Side-chain replacements in an antibody against a FeoA-like protein

The target is the ferrous iron transporter FeoA-like domain-containing protein from Paenibacillus.

Target sequence: MPECISLLRTPPGQPVRLQSLASLHPSLRRRLTDMGIDEGSIIRLKKISLLGGPIVIECNGQLVGLRQNQVKQLEVVPSWT

Starting antibody Fv, numbered sequentially along each chain: VH: QVQLQESGPGLVKPSETLSLTCTVSGFPVSNYYLHWVRQAPGKGLEWLGVIFKDKSTLYNTPFTSRLTISVDTSKNQFSLKLSSVTAADTAVYYCARNDDYALGHWGQGTLVTVSS VL: EIVLTQSPDFQSVTPKEKVTITCRASQSVGSYLHWYQQKPDQSPKLLIKHVSTLESGIPSRFSGSGSGTDFTLTINSLEAEDAATYYCQQELLAPVTFGQGTKLEIK

The two are predicted to dock like this:
Amino acid sequence: MPECISLLRTPPGQPVRLQSLASLHPSLRRRLTDMGIDEGSIIRLKKISLLGGPIVIECNGQLVGLRQNQVKQLEVVPSWT
Amino acid sequence: QVQLQESGPGLVKPSETLSLTCTVSGFPVSNYYLHWVRQAPGKGLEWLGVIFKDKSTLYNTPFTSRLTISVDTSKNQFSLKLSSVTAADTAVYYCARNDDYALGHWGQGTLVTVSS
Amino acid sequence: EIVLTQSPDFQSVTPKEKVTITCRASQSVGSYLHWYQQKPDQSPKLLIKHVSTLESGIPSRFSGSGSGTDFTLTINSLEAEDAATYYCQQELLAPVTFGQGTKLEIK
Repeated sequence: MPECISLLRTPPGQPVRLQSLASLHPSLRRRLTDMGIDEGSIIRLKKISLLGGPIVIECNGQLVGLRQNQVKQLEVVPSWT
Repeated sequence: QVQLQESGPGLVKPSETLSLTCTVSGFPVSNYYLHWVRQAPGKGLEWLGVIFKDKSTLYNTPFTSRLTISVDTSKNQFSLKLSSVTAADTAVYYCARNDDYALGHWGQGTLVTVSS
Repeated sequence: EIVLTQSPDFQSVTPKEKVTITCRASQSVGSYLHWYQQKPDQSPKLLIKHVSTLESGIPSRFSGSGSGTDFTLTINSLEAEDAATYYCQQELLAPVTFGQGTKLEIK
């Protein structure tokens, strides 16, 4: 499979495909899954705050606020298709 | 047969808005990521931006304040507007379709000259 | 921004010779690197996608190799019609970027 990149390194607005939720705390994984966000979902970073501040992602028009430390190891691949 | 064709005025005055249309055939604009790329005379290729299937856009940093890419699904066209042009914006402008993470289909290009 | 640096900028070459063009990325682009050919007064044409996959209709004398940050386009036994400018391009991270180009001329 193509090389993975960290979600937090992606340019705001670039669509990416979520590879795995395994790195997330179970309660956060359940929250995202309940919102319809799972492996294979197309997401994009909408806002990222400086140095460890909150982020906002978008999936299917939904905006989700997250802390950077919650998703530090979340990996994605580019979705140019 | 997949085809893309740029059209628009070949001459634009400084400070005005450059406006181009890419007319496509062989595919619906709504199903593909669509790019604009330009090339100043004798220079290399410069990516301008992309419009995604959901009509959101992403622009190259120098152009974020001046560039608008939009799509008209009923006419099967997408367009570029670049405001406040200068001589530095003189270039051949290409539209292109993203195919499996590469730009597989390109228009023939159209030269736009910015001159008073 | 990921900068792609090609080498050489220009090369005058004899038909039937092997030609090698290199592309170095300022950071890893994985397999999201592609090669284009542009002949005078024409639009770019996709030659090779994902480092080494030849696009349909491209002669087998063209090949690509490399990984990560260092990539090579090879023309094995150059033909006169291969006189053109060649560009590498990455699509791992926006902004999409191209190398500065390598112009090949026939001696």

All structures and binding effects described here are computed predictions, not laboratory measurements.

Step 1. The starting design, our first template, receives heavy-chain Asp54Gly/Asn98Leu/Tyr101Trp. Asp54 forms a salt bridge with target Arg44, Asn98 grazes target Trp80, and Tyr101 lies along target Pro78, Ser79 and Trp80, hydrogen-bonding to the Pro78 backbone. What follows for predicted binding is severe impairment. No reliable pose emerges, so lost polar contacts are only a possible cause.

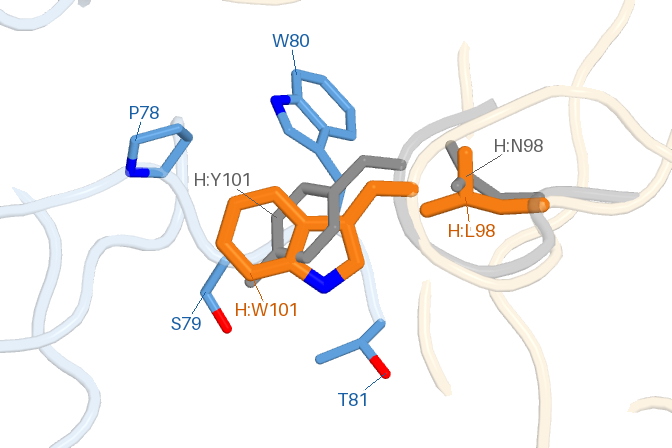
Heavy-chain Tyr101Trp/Asn98Leu overlaid on the template pose near target Pro78 to Thr81, with old side chains gray, new ones orange and target residues blue. These views use one predicted model apiece and draw its polar contacts as dashes; only those that persist from model to model count as bonds in the text.

Step 2. Heavy-chain Tyr33Gln/Phe52Ile replaces two rings that both rest on target Pro15 and Trp80. The short version: much worse binding is expected. The variant cannot be placed confidently, but one or both rings probably supply a flat surface that proline and tryptophan favor.

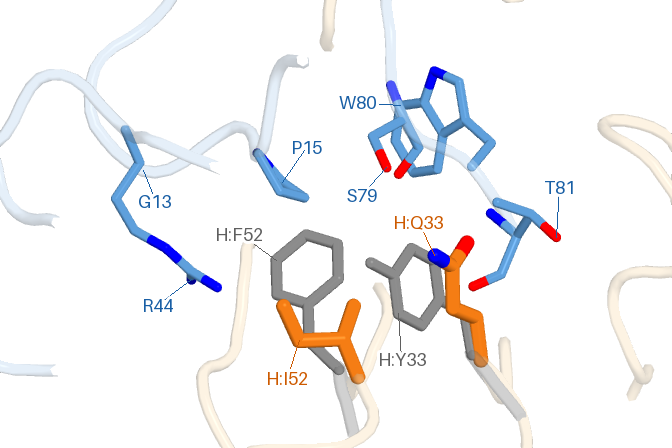
Heavy-chain Tyr33Gln/Phe52Ile overlaid on the template pose near target Pro15 and Trp80.

Step 3. Heavy-chain Tyr33Arg/Phe52Gln/Tyr101Trp alters the same pair, plus the tyrosine lying along target Pro78 to Trp80. Modelled engagement of the target wanes sharply. There is no dependable pose, though a loss of aromatic packing at positions 33 and 52 would again fit.

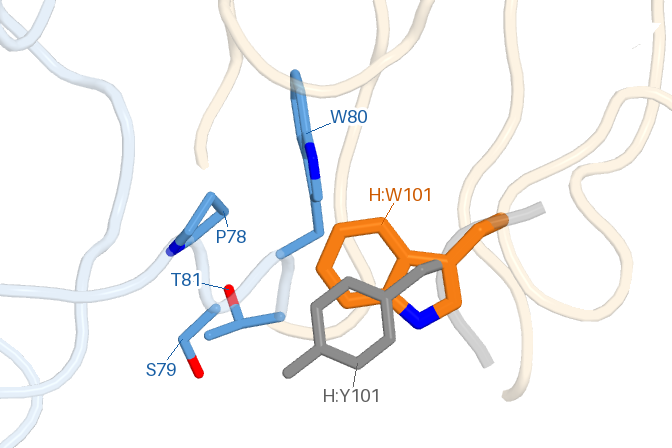
Heavy-chain Tyr101Trp beside target Pro78 to Thr81.

Step 4. The binder is changed by light-chain Ser28Lys/Gly30Arg/Val96Tyr. Ser28 hydrogen-bonds to target Glu3, Gly30 just brushes it, and Val96 sits against target Trp80. Predicted binding is enhanced, and this variant becomes the template. Arg30 lies against target Glu3 and hydrogen-bonds to the target backbone at Pro2 and Cys4, Tyr96 meets target Gln14, and Lys28 finds no lasting partner. Arginine's long reach to backbone carbonyls may help, but its effect is not isolated.

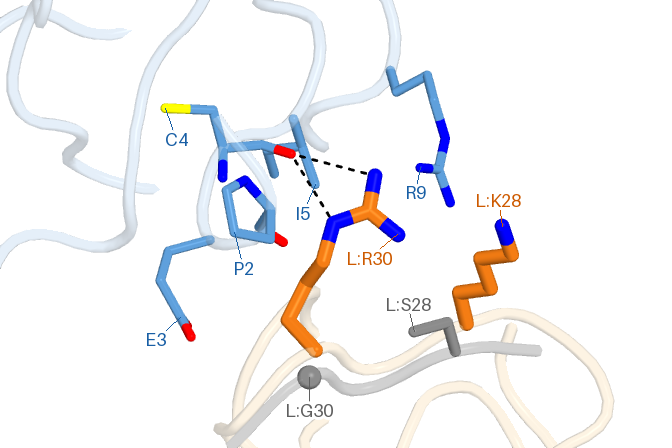
Light-chain Gly30Arg/Ser28Lys beside target Pro2 to Ile5 and Arg9.

Step 5. Light-chain Arg30Gly/Ser31Lys replaces that arginine and a serine that hydrogen-bonds to target Glu3 through both backbone and side chain. In short, the prediction is far worse binding, and the template stays. No convincing pose is found. The hold on the target's N-terminus may be lost, through either replacement or both.

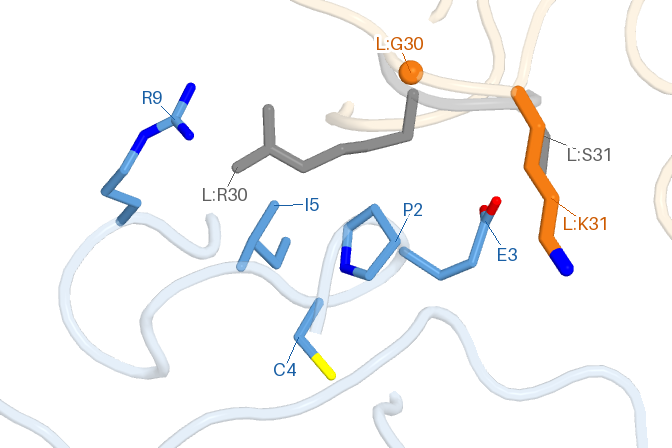
Light-chain Arg30Gly/Ser31Lys overlaid on the template pose near target Pro2, Glu3 and Cys4.

Step 6. Light-chain Lys28Ser restores serine where lysine has no stable target contact. Computed engagement intensifies, and the variant becomes the template. Ser28 only skims target Arg9, so new contacts hardly explain the gain. Removing a positive charge near that arginine and light-chain Arg30 may ease repulsion.

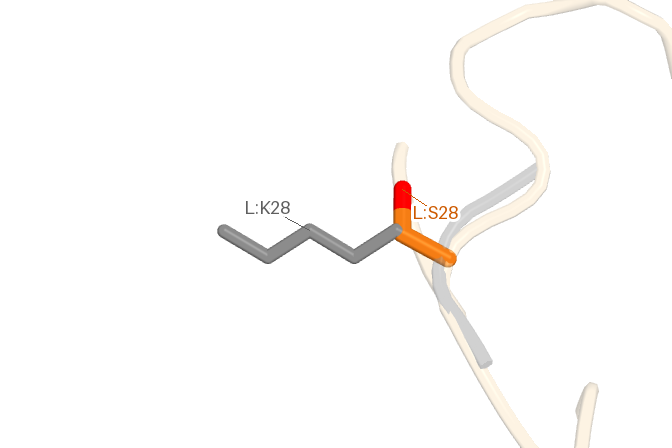
Light-chain Lys28Ser, with no target residue near enough to draw.

Step 7. Light-chain Glu91Met/Tyr96Val changes two residues that touch target Trp80, with Tyr96 also meeting target Gln14. What follows is a predicted enhancement of binding, and both replacements join the template. Met91 and Val96 pack against target Trp80, and the Met91 backbone hydrogen-bonds to it. Heavy-chain His35, Val50 and Asn98 gain contacts with it too, while a few contacts elsewhere lapse. Together the replacements seem to give the tryptophan a better-fitting, less polar pocket.

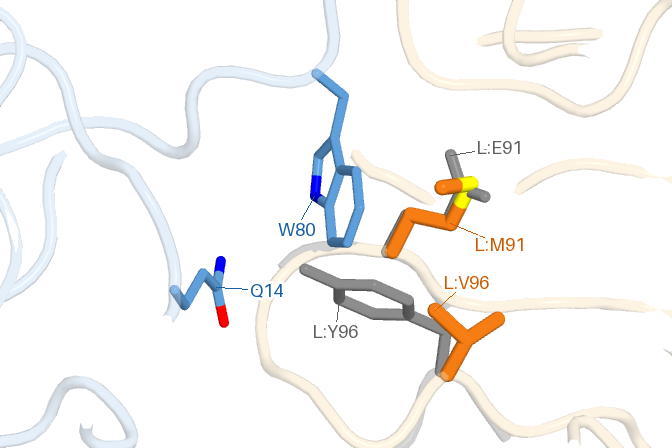
Light-chain Glu91Met/Tyr96Val beside target Gln14 and Trp80.

Step 8. Heavy-chain His35Gln is paired with light-chain Leu93Asn. His35 flanks target Trp80, and Leu93 covers target Ile5, Thr10 and Pro11. The short version: much poorer predicted binding. Gln35 scarcely reaches the tryptophan and Asn93 keeps only the proline, while several hydrogen bonds disappear elsewhere and another forms. Thinner packing at either site could be responsible.

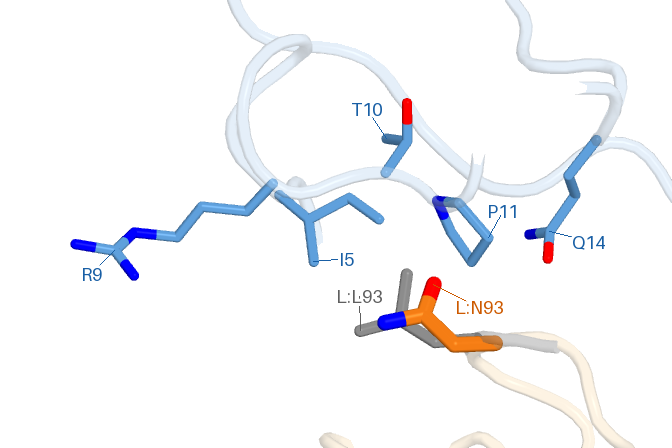
Light-chain Leu93Asn beside target Ile5, Thr10 and Pro11.

Step 9. Heavy-chain Tyr101Leu replaces a residue that covers target Pro78 to Trp80, hydrogen-bonds to the Pro78 backbone and pairs backbone to backbone with Trp80. Engagement is predicted to wane. Leucine still touches target Pro78 and Trp80 but makes neither hydrogen bond, suggesting that nonpolar contact alone falls short here.

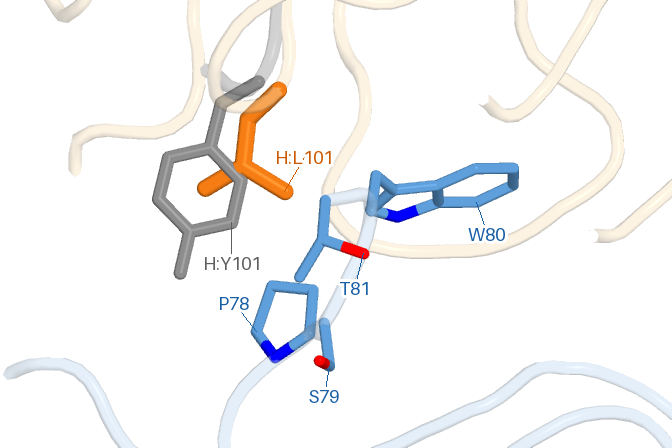
Heavy-chain Tyr101Leu beside target Pro78 to Thr81.

Step 10. The binder is changed by light-chain Ala94Asp, at a residue whose backbone hydrogen-bonds to target Gln14. The computed result is a large impairment of binding. Without a trustworthy pose the cause is uncertain, but a carboxylate may be costly to bury here.

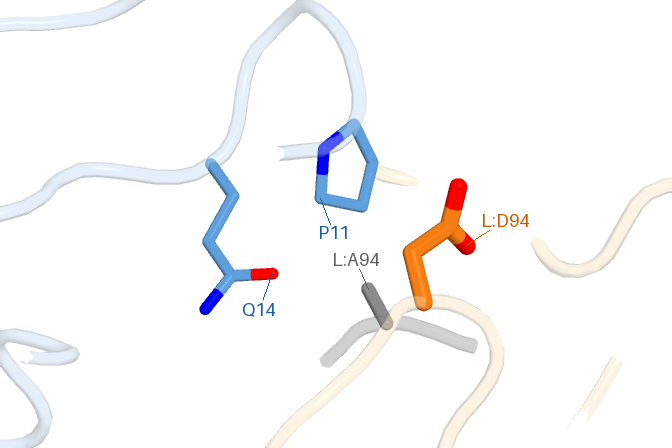
Light-chain Ala94Asp overlaid on the template pose near target Pro11 and Gln14.

Step 11. Light-chain Tyr32His exchanges a ring that leans on target Pro78. In brief, worse binding is expected. Histidine keeps that contact, but heavy-chain Tyr101 loses its hydrogen bond to the proline's backbone, and heavy-chain Asp54 comes near the like-charged target Glu58. The smaller ring may let the interface shift.

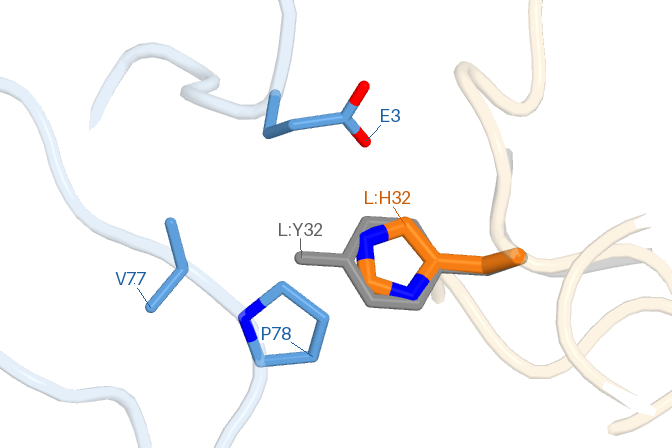
Light-chain Tyr32His beside target Glu3, Val77 and Pro78.

Step 12. Heavy-chain Phe52Trp enlarges the ring resting on target Pro15. Modelled engagement falls steeply. Trp52 leaves the proline and merely brushes target Arg44 and Thr81, while heavy-chain Tyr101 loses its backbone bond to target Trp80. The indole is probably too large for the space phenylalanine fills.

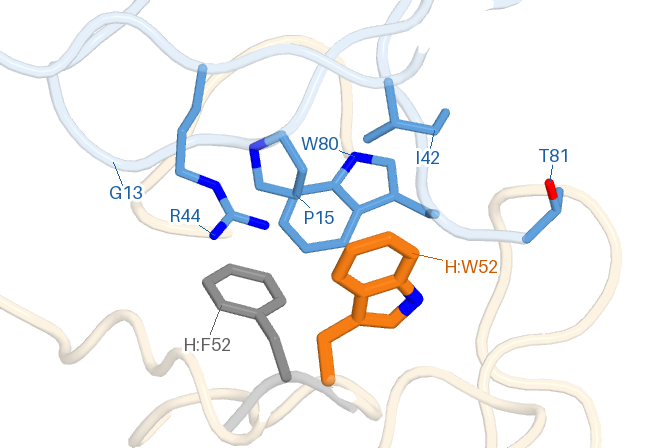
Heavy-chain Phe52Trp beside target Pro15, Arg44, Trp80 and Thr81.

Step 13. Heavy-chain Tyr101Gln revisits the tyrosine bonded to the target backbone at Pro78 and Trp80. What follows for predicted binding is essentially no net effect, and the template keeps tyrosine. Glutamine hydrogen-bonds to the backbone of both target residues and still packs against the tryptophan. Compared with leucine, this suggests that hydrogen bonding matters more here than an aromatic ring.

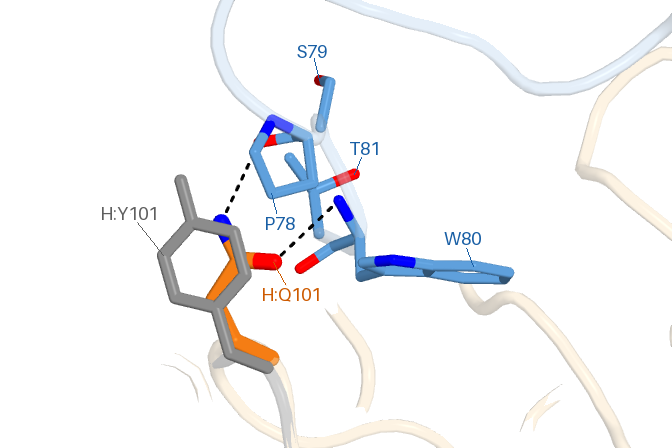
Heavy-chain Tyr101Gln beside target Pro78 to Thr81.

Step 14. Heavy-chain Asn98Gln lengthens a side chain that touches target Trp80 and hydrogen-bonds to its backbone. The short version: far weaker predicted binding. Glutamine keeps both contacts, yet heavy-chain His35 and Val50 lose their packing on the tryptophan, and heavy-chain Tyr101 its backbone bond to it. One extra methylene may push the tryptophan out of place.

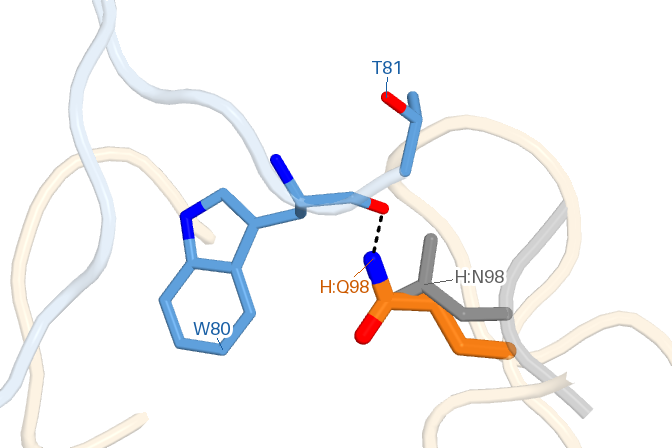
Heavy-chain Asn98Gln beside target Trp80 and Thr81.

Step 15. Heavy-chain Val50Glu/Asp100Met comes with light-chain Met91Leu. Val50 and Met91 pack against target Trp80, Met91 also bonds to it through its backbone, and Asp100 grazes it. Computed engagement wanes greatly. No reliable pose results. A charge in the tryptophan's pocket is a plausible cause, though the three effects cannot be separated.

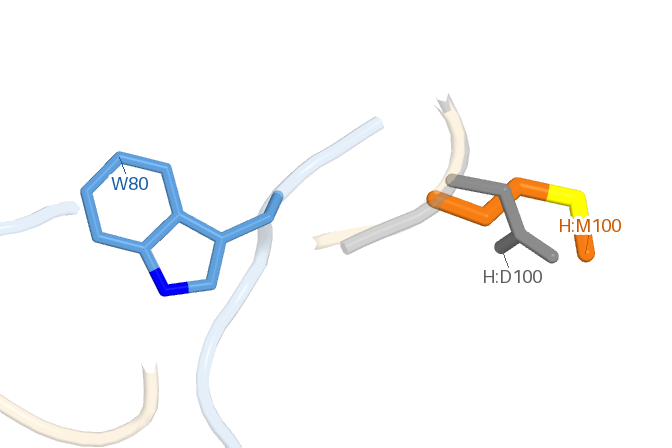
Heavy-chain Asp100Met overlaid on the template pose near target Trp80.

Step 16. The binder is changed by heavy-chain Tyr33Gln and light-chain Met91Trp. Both old residues flank target Trp80, and Tyr33 also meets target Pro15 and bonds to the target backbone at Ser79. Severe impairment of binding is predicted. Gln33 keeps that bond and the tryptophan contact but loses the proline, while Trp91 only skims target Gln14 and Pro78. Lost ring packing, crowding or both may be responsible.

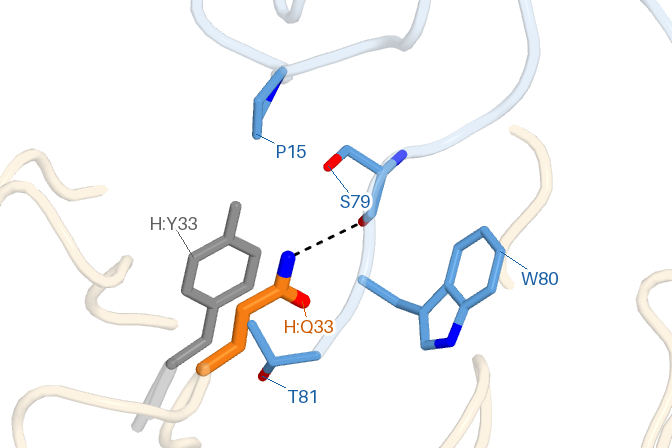
Heavy-chain Tyr33Gln beside target Pro15, Ser79 and Trp80.

Step 17. Heavy-chain Asn98Met puts a nonpolar side chain where asparagine touches and hydrogen-bonds to target Trp80. In short, binding is expected to be much worse. Methionine keeps the packing without the bond, and heavy-chain Tyr101 again loses its backbone pairing. Since glutamine keeps the bond and also fares badly, length probably matters here.

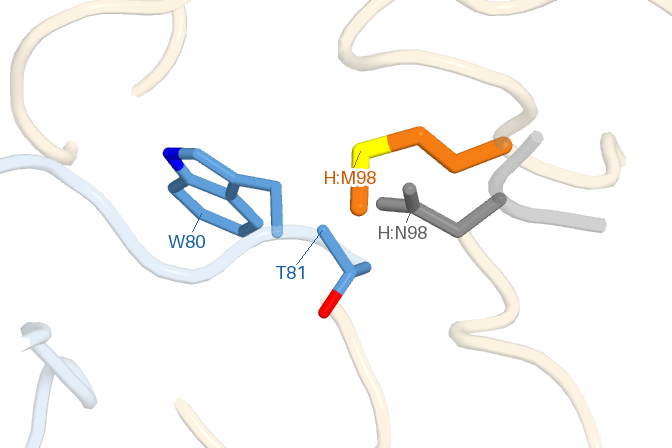
Heavy-chain Asn98Met beside target Trp80 and Thr81.

Step 18. Heavy-chain Tyr101Phe joins light-chain Leu93Val/Val96Thr. Tyr101 bonds to the target backbone at Pro78 and Trp80, Leu93 covers target Ile5, Thr10 and Pro11, and Val96 touches target Trp80. Predicted engagement drops sharply, and the template stands. The variant has no dependable pose, so the missing tyrosine hydroxyl, shorter valine and polar threonine all remain possible causes.

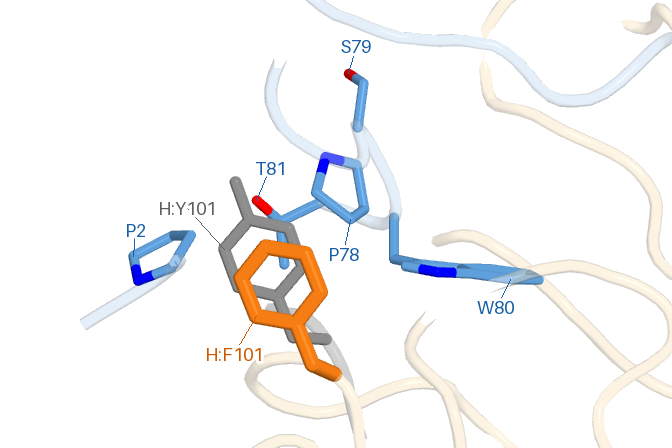
Heavy-chain Tyr101Phe beside target Pro2 and Pro78 to Thr81.

The best design is the template from step 7. It differs from the start only by light-chain Gly30Arg/Glu91Met and is predicted to bind far better, with a confidently modelled interface.

Final sequence: VH: QVQLQESGPGLVKPSETLSLTCTVSGFPVSNYYLHWVRQAPGKGLEWLGVIFKDKSTLYNTPFTSRLTISVDTSKNQFSLKLSSVTAADTAVYYCARNDDYALGHWGQGTLVTVSS VL: EIVLTQSPDFQSVTPKEKVTITCRASQSVRSYLHWYQQKPDQSPKLLIKHVSTLESGIPSRFSGSGSGTDFTLTINSLEAEDAATYYCQQMLLAPVTFGQGTKLEIK

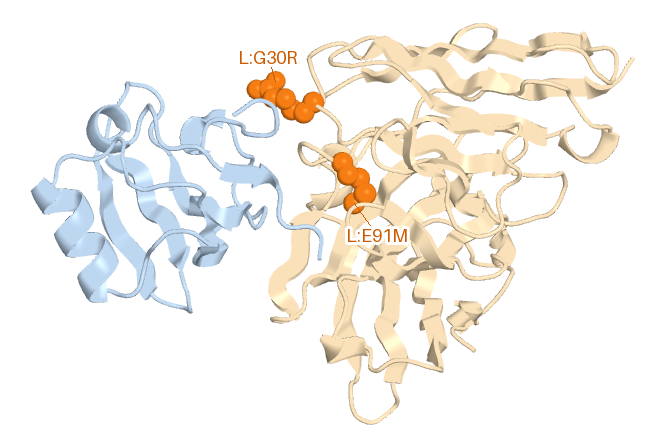
The whole final complex, with the target pale blue, the binder pale orange and the side chains that differ from the start as orange spheres.

The predictions favor a snug, uncharged pocket around target Trp80, built from heavy-chain Tyr33, His35, Val50, Asn98 and Tyr101 and light-chain Met91 and Val96. In the heavy chain, they prefer the short amide of asparagine at 98 and a hydrogen-bond donor, tyrosine or glutamine, at 101. Heavy-chain Tyr33 and Phe52 supply rings for target Pro15, and light-chain Tyr32 does the same for target Pro78.

Around this core, the favored design holds the target's N-terminus with light-chain Arg30 and Ser31, covers target Ile5 with light-chain Leu92 and Leu93, and meets target Arg44 with heavy-chain Asp54 and Ser56. The predictions argue against larger side chains at heavy-chain 52 and 98, leucine at heavy-chain 101, and lysine at 28, histidine at 32 or aspartate at 94 in the light chain. Less certainly, because the evidence comes from combined replacements, they also disfavor added charge or bulk in the rest of the tryptophan's pocket.